# Side-chain requirements for a nanobody against DndE

A leucine set among the charged residues of a helix marked the site studied here on DndE, a DNA sulfur modification protein from Alteromonadales. In the starting model, both the framework and the loops of the nanobody binder converged on it. All structures and binding effects described here were computed, and none should be taken as an experimental result.

Target sequence: MLPNSFSLNKTTEDRLKLLKLRTGVAPNVSARLAFFKSIHSGFKATNWGDYVIDGGLRLDKLTWLGSNQLVIETVLKSYYPRIESVTEMQRVWAMHVEHGSASFHNRYDLGDFVSEILK

Starting nanobody sequence: QVQLQESGGGLVQAGGSLRLSCAASGTSLSIDISGWYRQAPGKQREWVAGITDSGSTDYADFVKGRFTISRDNAKNTVFLQMNSLKPEDTAVYYCNRYRRSYFGENAPWGKGTQVTVSS

Predicted starting complex, target first:
Amino acid sequence: MLPNSFSLNKTTEDRLKLLKLRTGVAPNVSARLAFFKSIHSGFKATNWGDYVIDGGLRLDKLTWLGSNQLVIETVLKSYYPRIESVTEMQRVWAMHVEHGSASFHNRYDLGDFVSEILK
Amino acid sequence: QVQLQESGGGLVQAGGSLRLSCAASGTSLSIDISGWYRQAPGKQREWVAGITDSGSTDYADFVKGRFTISRDNAKNTVFLQMNSLKPEDTAVYYCNRYRRSYFGENAPWGKGTQVTVSS
Repeated sequence: MLPNSFSLNKTTEDRLKLLKLRTGVAPNVSARLAFFKSIHSGFKATNWGDYVIDGGLRLDKLTWLGSNQLVIETVLKSYYPRIESVTEMQRVWAMHVEHGSASFHNRYDLGDFVSEILK
Repeated sequence: QVQLQESGGGLVQAGGSLRLSCAASGTSLSIDISGWYRQAPGKQREWVAGITDSGSTDYADFVKGRFTISRDNAKNTVFLQMNSLKPEDTAVYYCNRYRRSYFGENAPWGKGTQVTVSS
């Protein structure tokens, strides 16, 4: 399962923070959208042992996941059935958020962001 | 309650420079992200530049290369250095600043500072 509080890597965190300035969408909301965009694309993380969680935005699980907590954790368990460590589970979650948000840095307003999410 | 004060605007000839300041007052703040916005008469407010707590910056395409956002955390102040000003940059400039929560309300908008660029 995911830990009680956790973070993204710094690059992804800054991307979502700058997105808030441009669009008004909060980082926890855009992280959920990025996660599901990544899952829908069929991406599966590999080599998470080398992935560094170095972001300063540490939020509790309910704040990150909101009403989607059960769905997100169920999807992660299904995709990564061999992960038993909360640390490794946090890494693969963060890798999905990074993957799904890769194009967010190019989104300058809410309409542009919504168009990207709907692809 | 946080209050924002924009300053540094004025009348300047095309090709000139101005430095805008955005001071936050109230109690001590933990400010994570800050942005500059502008609004010309009859137009919607538009994002100009942003800076994160880690120092990452981004700019709207129409000002990239001419404007630089920076901050002084000791003075709780964010700056916008505007070079190579054009008549199209004429607007009221506003800042906004966000606390760590990202889910709460922003500081109320200030009155802004008028920038007028003559040809």

Numbering runs sequentially along each chain, without an antibody scheme. The leucine, target Leu21, lay against binder Ile33, Trp47 and Tyr98, and its backbone formed a hydrogen bond with binder Tyr37. In the nanobody's CDR2 loop, Thr52, Ser54 and Ser56 hydrogen-bonded to target Asp14, while Asp53 and Asp58 formed salt bridges with target Lys17 and Arg22, respectively. Each variant was made from, and compared with, the current lead, initially the starting design.

## 1. T52S

The CDR2 swap T52S was predicted to destabilize the complex severely. Serine kept the hydrogen bond to target Asp14 but lost contact with target Leu18, as did binder Asp58. A new salt bridge from binder Asp53 to target Lys10 did not compensate, suggesting that threonine's methyl group supplied important packing.

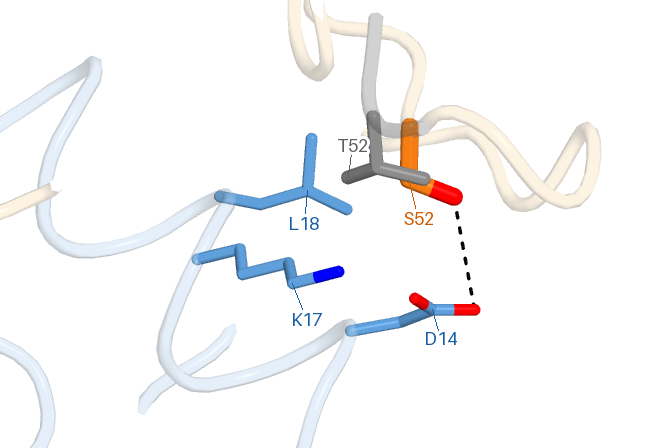
T52S, with the old side chain in gray, the new one in orange, and target Asp14, Lys17 and Leu18 in blue. Dashes in these pictures mark polar contacts in a single prediction; the description keeps to bonds found in a majority of the models.

## 2. G50L and D58G

With G50L and D58G in CDR2, predicted affinity fell steeply. Binder Gly50 had grazed target Leu18 and Leu21, while Asp58 had engaged target Leu18 and Arg22. The variant could not be placed reliably, whether through crowding, loss of the salt bridge or both.

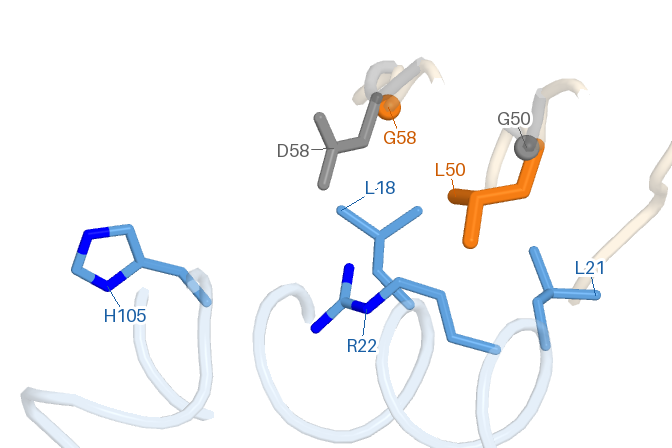
G50L and D58G laid onto the earlier pose, with target Leu18, Leu21, Arg22 and His105.

## 3. S34Y and Y98H

Combining S34Y in CDR1 with Y98H in CDR3 left predicted affinity about level. Residue 34 still only brushed target Leu21, and histidine rested against target Lys20 and Leu21 as tyrosine had, although binder Ile33 lost contact with that lysine. One ring apparently could replace another.

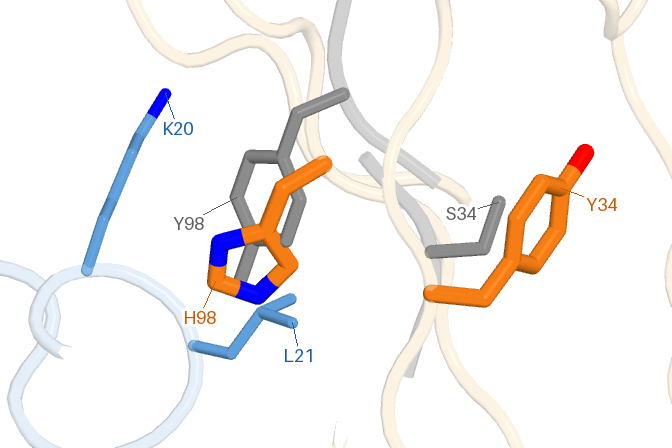
Y98H and S34Y beside target Lys20 and Leu21.

## 4. Y98R

Y98R came out far behind in the prediction. The binder's tyrosine had lain against target Lys20 and Leu21, and arginine yielded no dependable binding geometry. A flexible, positive side chain probably made a poor substitute for a ring beside a lysine.

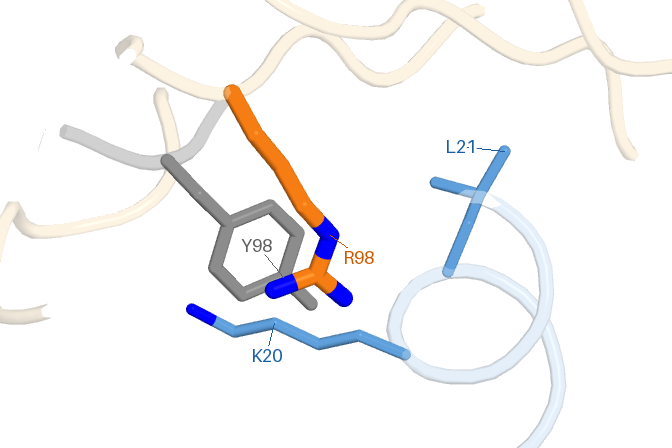
Y98R beside target Lys20 and Leu21.

## 5. G50A

Predicted affinity was much lower with G50A. Glycine's light contact with target Leu18 and Leu21 gave way to an uncertain arrangement of the chains. Since alanine adds only a methyl group, space here appeared very limited.

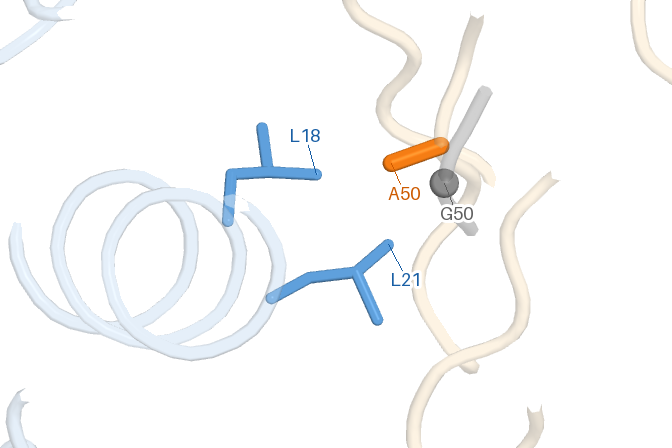
G50A with target Leu18 and Leu21.

## 6. Y102D and N106S

The CDR3 swaps Y102D and N106S made little difference to predicted affinity. Binder Tyr102 had skimmed target Lys20, Ala26 and Pro27, and binder Asn106 had just reached the same lysine. Neither replacement held a lasting contact, suggesting that the originals contributed little.

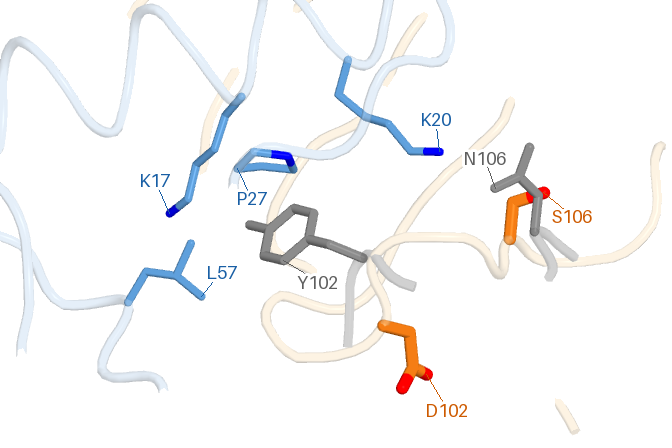
Y102D and N106S with target Lys17, Lys20, Pro27 and Leu57.

## 7. Y98A

Y98A was predicted to destabilize the complex. Alanine gave up the ring's packing against target Lys20 and Leu21, and binder Ile33, Trp47 and Asp58 lost contact with target Lys20, Leu21 and Leu18, respectively. Binder Asn96 now met target Leu21, and Asp58 hydrogen-bonded to target His105, without making up the loss. The ring may therefore have supported neighbouring contacts too.

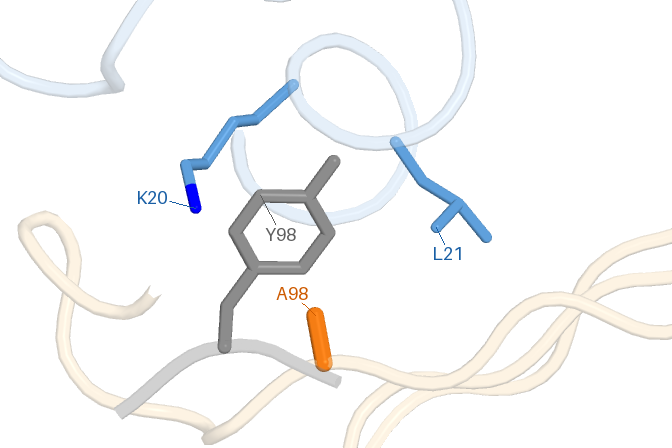
Y98A beside target Lys20 and Leu21.

## 8. G50L and T52G

Together, G50L and T52G lowered predicted affinity sharply. No trustworthy complex emerged, so the cause could only be inferred. Leucine added bulk near target Leu18 and Leu21, while glycine removed the side chain that had bridged target Asp14 and Leu18.

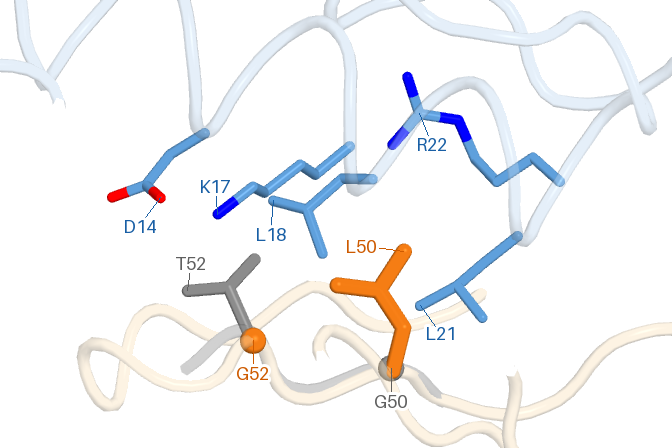
G50L and T52G laid onto the earlier pose, with target Asp14, Lys17, Leu18, Leu21 and Arg22.

## 9. T52V and Y102D

T52V with Y102D roughly matched the current lead in the prediction. Valine lost the hydrogen bond to target Asp14 but packed against target Asp14, Lys17 and Leu18. Binder Asp102 only grazed target Lys20, and binder Arg100 gained contact with target Leu57. Set beside T52S, this suggested that threonine's branched shape mattered more than its hydroxyl, although valine was not tested alone.

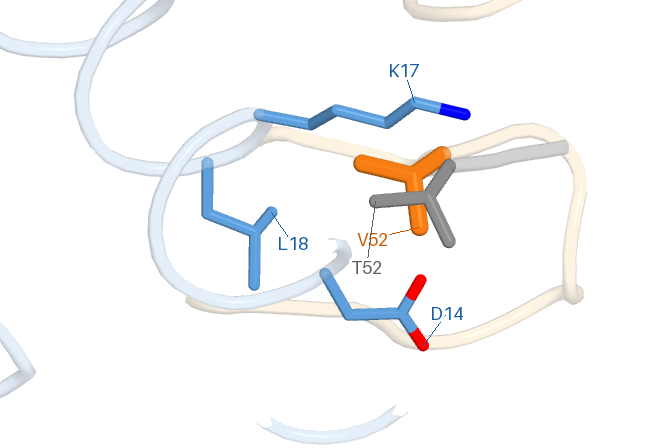
T52V with target Asp14, Lys17 and Leu18.

## 10. G50Y

G50Y produced a large drop in predicted affinity. The nanobody no longer had a well-defined placement, probably because an aromatic ring could not fit where glycine had approached target Leu18 and Leu21.

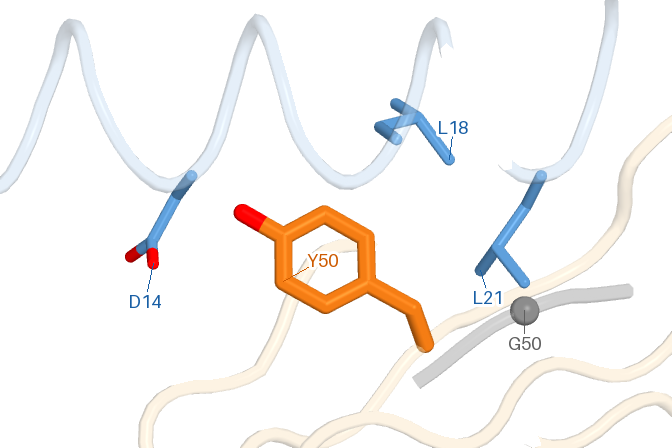
G50Y with target Asp14, Leu18 and Leu21.

## 11. Y102I

Predicted affinity was essentially unchanged by Y102I. Isoleucine settled against target Pro27, Asn28 and Leu59, whereas tyrosine had made only glancing contacts. The contacts did not explain why this extra packing brought no benefit.

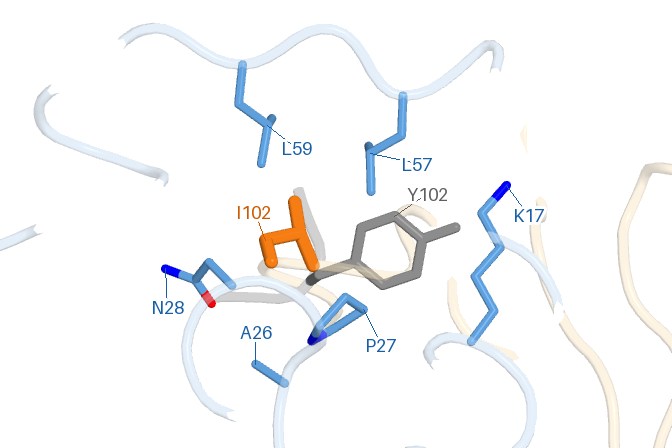
Y102I with target Lys17, Ala26, Pro27, Asn28, Leu57 and Leu59.

## 12. T52R and S56R

The pair T52R and S56R was predicted to destabilize the complex greatly. Both original residues had hydrogen-bonded to target Asp14, and the variant had no reliable docked arrangement. Although arginine complements aspartate in charge, these side chains were probably too long for such close quarters.

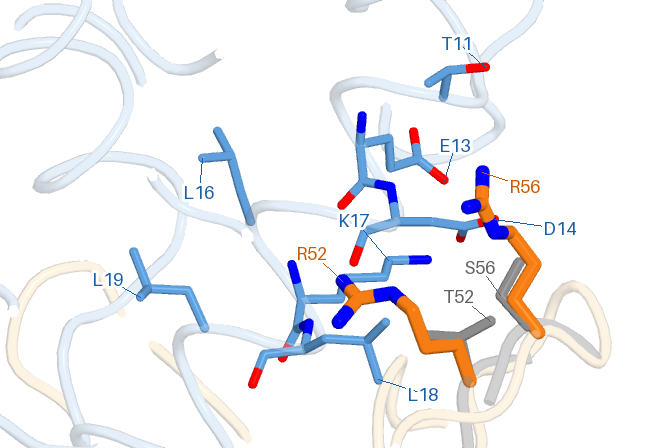
T52R and S56R laid onto the earlier pose, with target residues including Glu13, Asp14, Lys17 and Leu18.

## 13. Y59E

Y59E, in CDR2, was about neutral in the prediction. Tyrosine had only brushed target Tyr108, and glutamate found no steady partner, consistent with a peripheral position. Binder Asp58 also lost contact with target Leu18 at no evident cost.

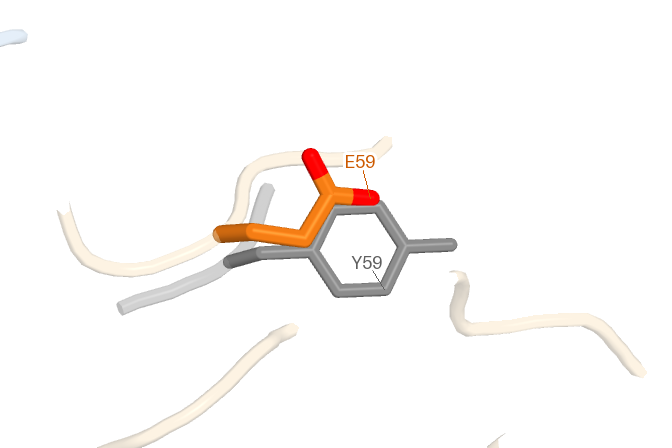
Y59E, with no target residue near enough to be drawn.

## 14. D53N

With D53N, predicted affinity hardly moved. The binder's aspartate had paired with target Lys17 but also sat near the negative charges of target Glu13 and Asp14. Asparagine made no persistent contact, and binder Asp32 took over the salt bridge. Lost attraction may have been offset by this replacement and by reduced repulsion.

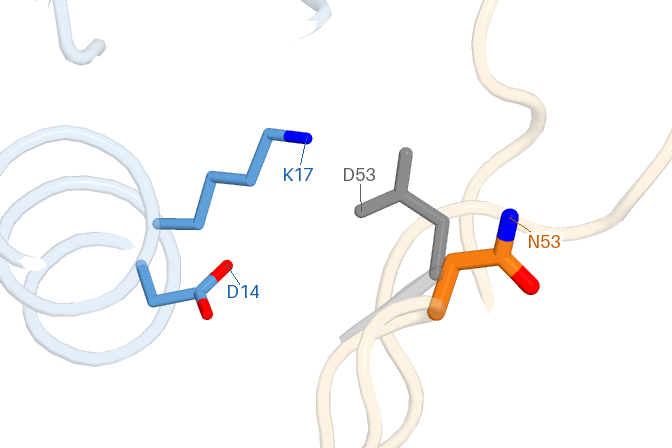
D53N beside target Asp14 and Lys17.

## 15. S56A

S56A was predicted to stabilize the complex, and this variant replaced the starting design as the current lead. Alanine kept serine's packing against target Asp14 without its hydrogen bond. With binder Thr52 and Ser54 already bonding to that aspartate, another hydroxyl may not have repaid the cost of shedding its water.

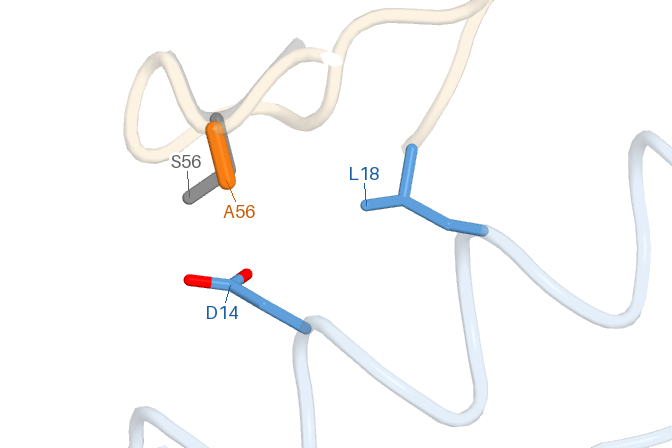
S56A beside target Asp14 and Leu18.

## 16. Y102D

Added to the new lead, Y102D left predicted affinity much as it was. Tyrosine had made no sustained target contact in that design, and aspartate merely skimmed target Ala26, Pro27 and Leu59. Little seemed to depend on this side chain.

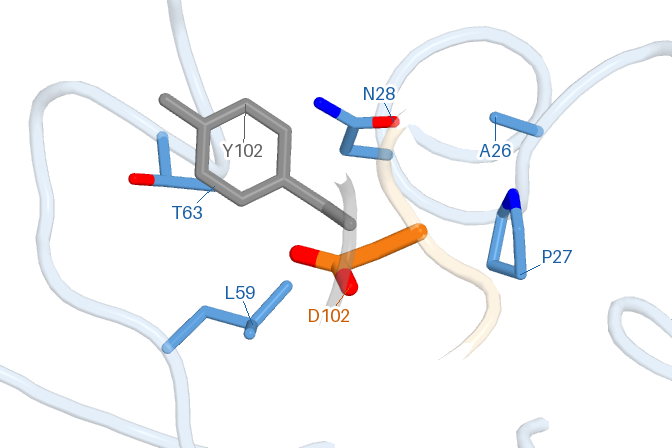
Y102D with target Ala26, Pro27, Asn28, Leu59 and Thr63.

## 17. T52K

T52K fell far behind the current lead in the prediction. Threonine had hydrogen-bonded to target Asp14 and fitted against target Asp14, Lys17 and Leu18, whereas lysine left the binding mode unresolved. A complementary charge apparently could not replace a compact, branched shape.

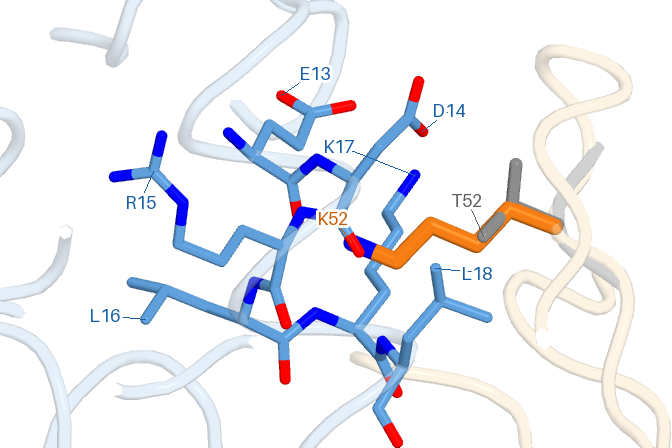
T52K laid onto the earlier pose, with target Glu13 through Leu18.

## 18. I33V and G104N

Predicted affinity rose with I33V in CDR1 and G104N in CDR3, and both swaps joined S56A in the current lead. Valine retained contact with target Lys17 and Leu21 but no longer reached Lys20. Asparagine grazed target Lys20, as glycine had, and also Gly24, while binder Ser101 gained packing against target Pro27. These modest shifts did not clearly explain the gain, and neither swap could be credited alone.

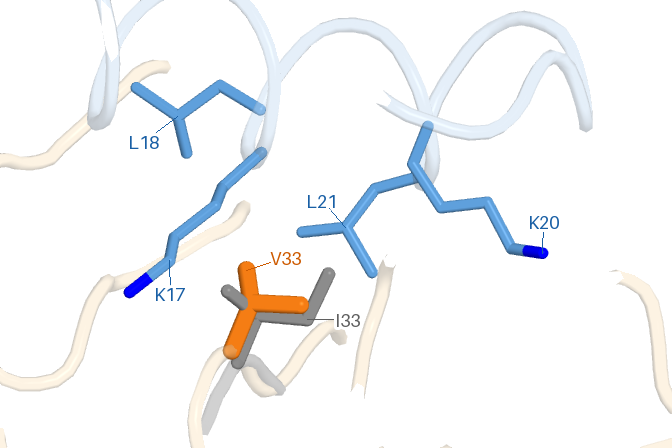
I33V with target Lys17, Leu18, Lys20 and Leu21.

## 19. G50S

G50S made predicted affinity far lower and was not retained. Like glycine, serine lightly touched target Leu18 and Leu21, but binder Trp47 lost contact with target Leu21, and binder Ser101 with target Pro27. A new salt bridge between binder Asp32 and target Lys17 did not compensate. Even a small side chain seemed to disturb the surrounding fit.

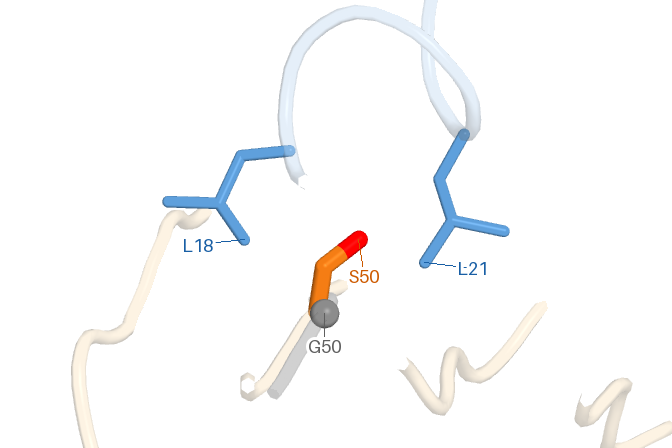
G50S with target Leu18 and Leu21.

## The final design and the preferences of the site

The best design overall carried I33V, S56A and G104N. It came out ahead of the starting nanobody in the prediction, and its interface was modelled with confidence.

Final nanobody sequence: QVQLQESGGGLVQAGGSLRLSCAASGTSLSIDVSGWYRQAPGKQREWVAGITDSGATDYADFVKGRFTISRDNAKNTVFLQMNSLKPEDTAVYYCNRYRRSYFNENAPWGKGTQVTVSS

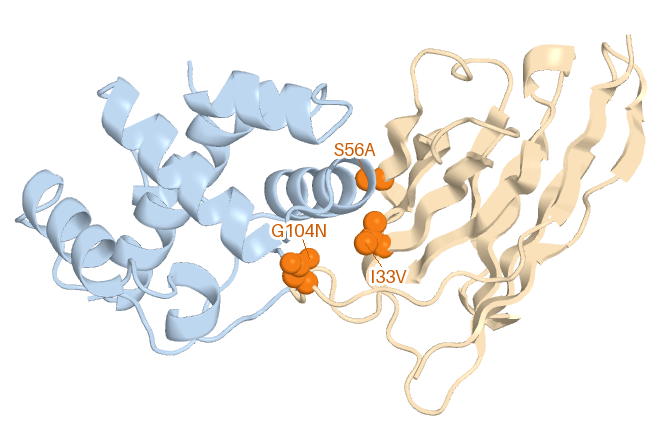
The final complex, with the target in pale blue, the binder in pale orange and side chains that differ from the start as orange spheres.

The predictions favored a binder fitted closely to the target helix running through Asp14, Leu18 and Leu21. Binder position 50 needed glycine, as every replacement tried was strongly disfavored. Position 52 suited a compact, branched residue, threonine or probably valine, and position 98 suited a ring, tyrosine or probably histidine, against target Lys20 and Leu21. Alanine was preferred to serine at binder position 56, and Val33 with Asn104 was favored as a pair.

Binder Tyr37 and Trp47 stayed on target Leu21, binder Ser54 on target Asp14, and binder Asp58 on target Arg22, although none was varied alone. Binder positions 53, 59 and 102 tolerated the swaps tried, though Tyr102 went on to pack against target Leu57, Leu59 and Thr63 in the final model. The predictions argued against adding a side chain at position 50, trimming positions 52 or 98 to a small residue, or placing a long, positive side chain at either, even where an acidic target residue lay nearby.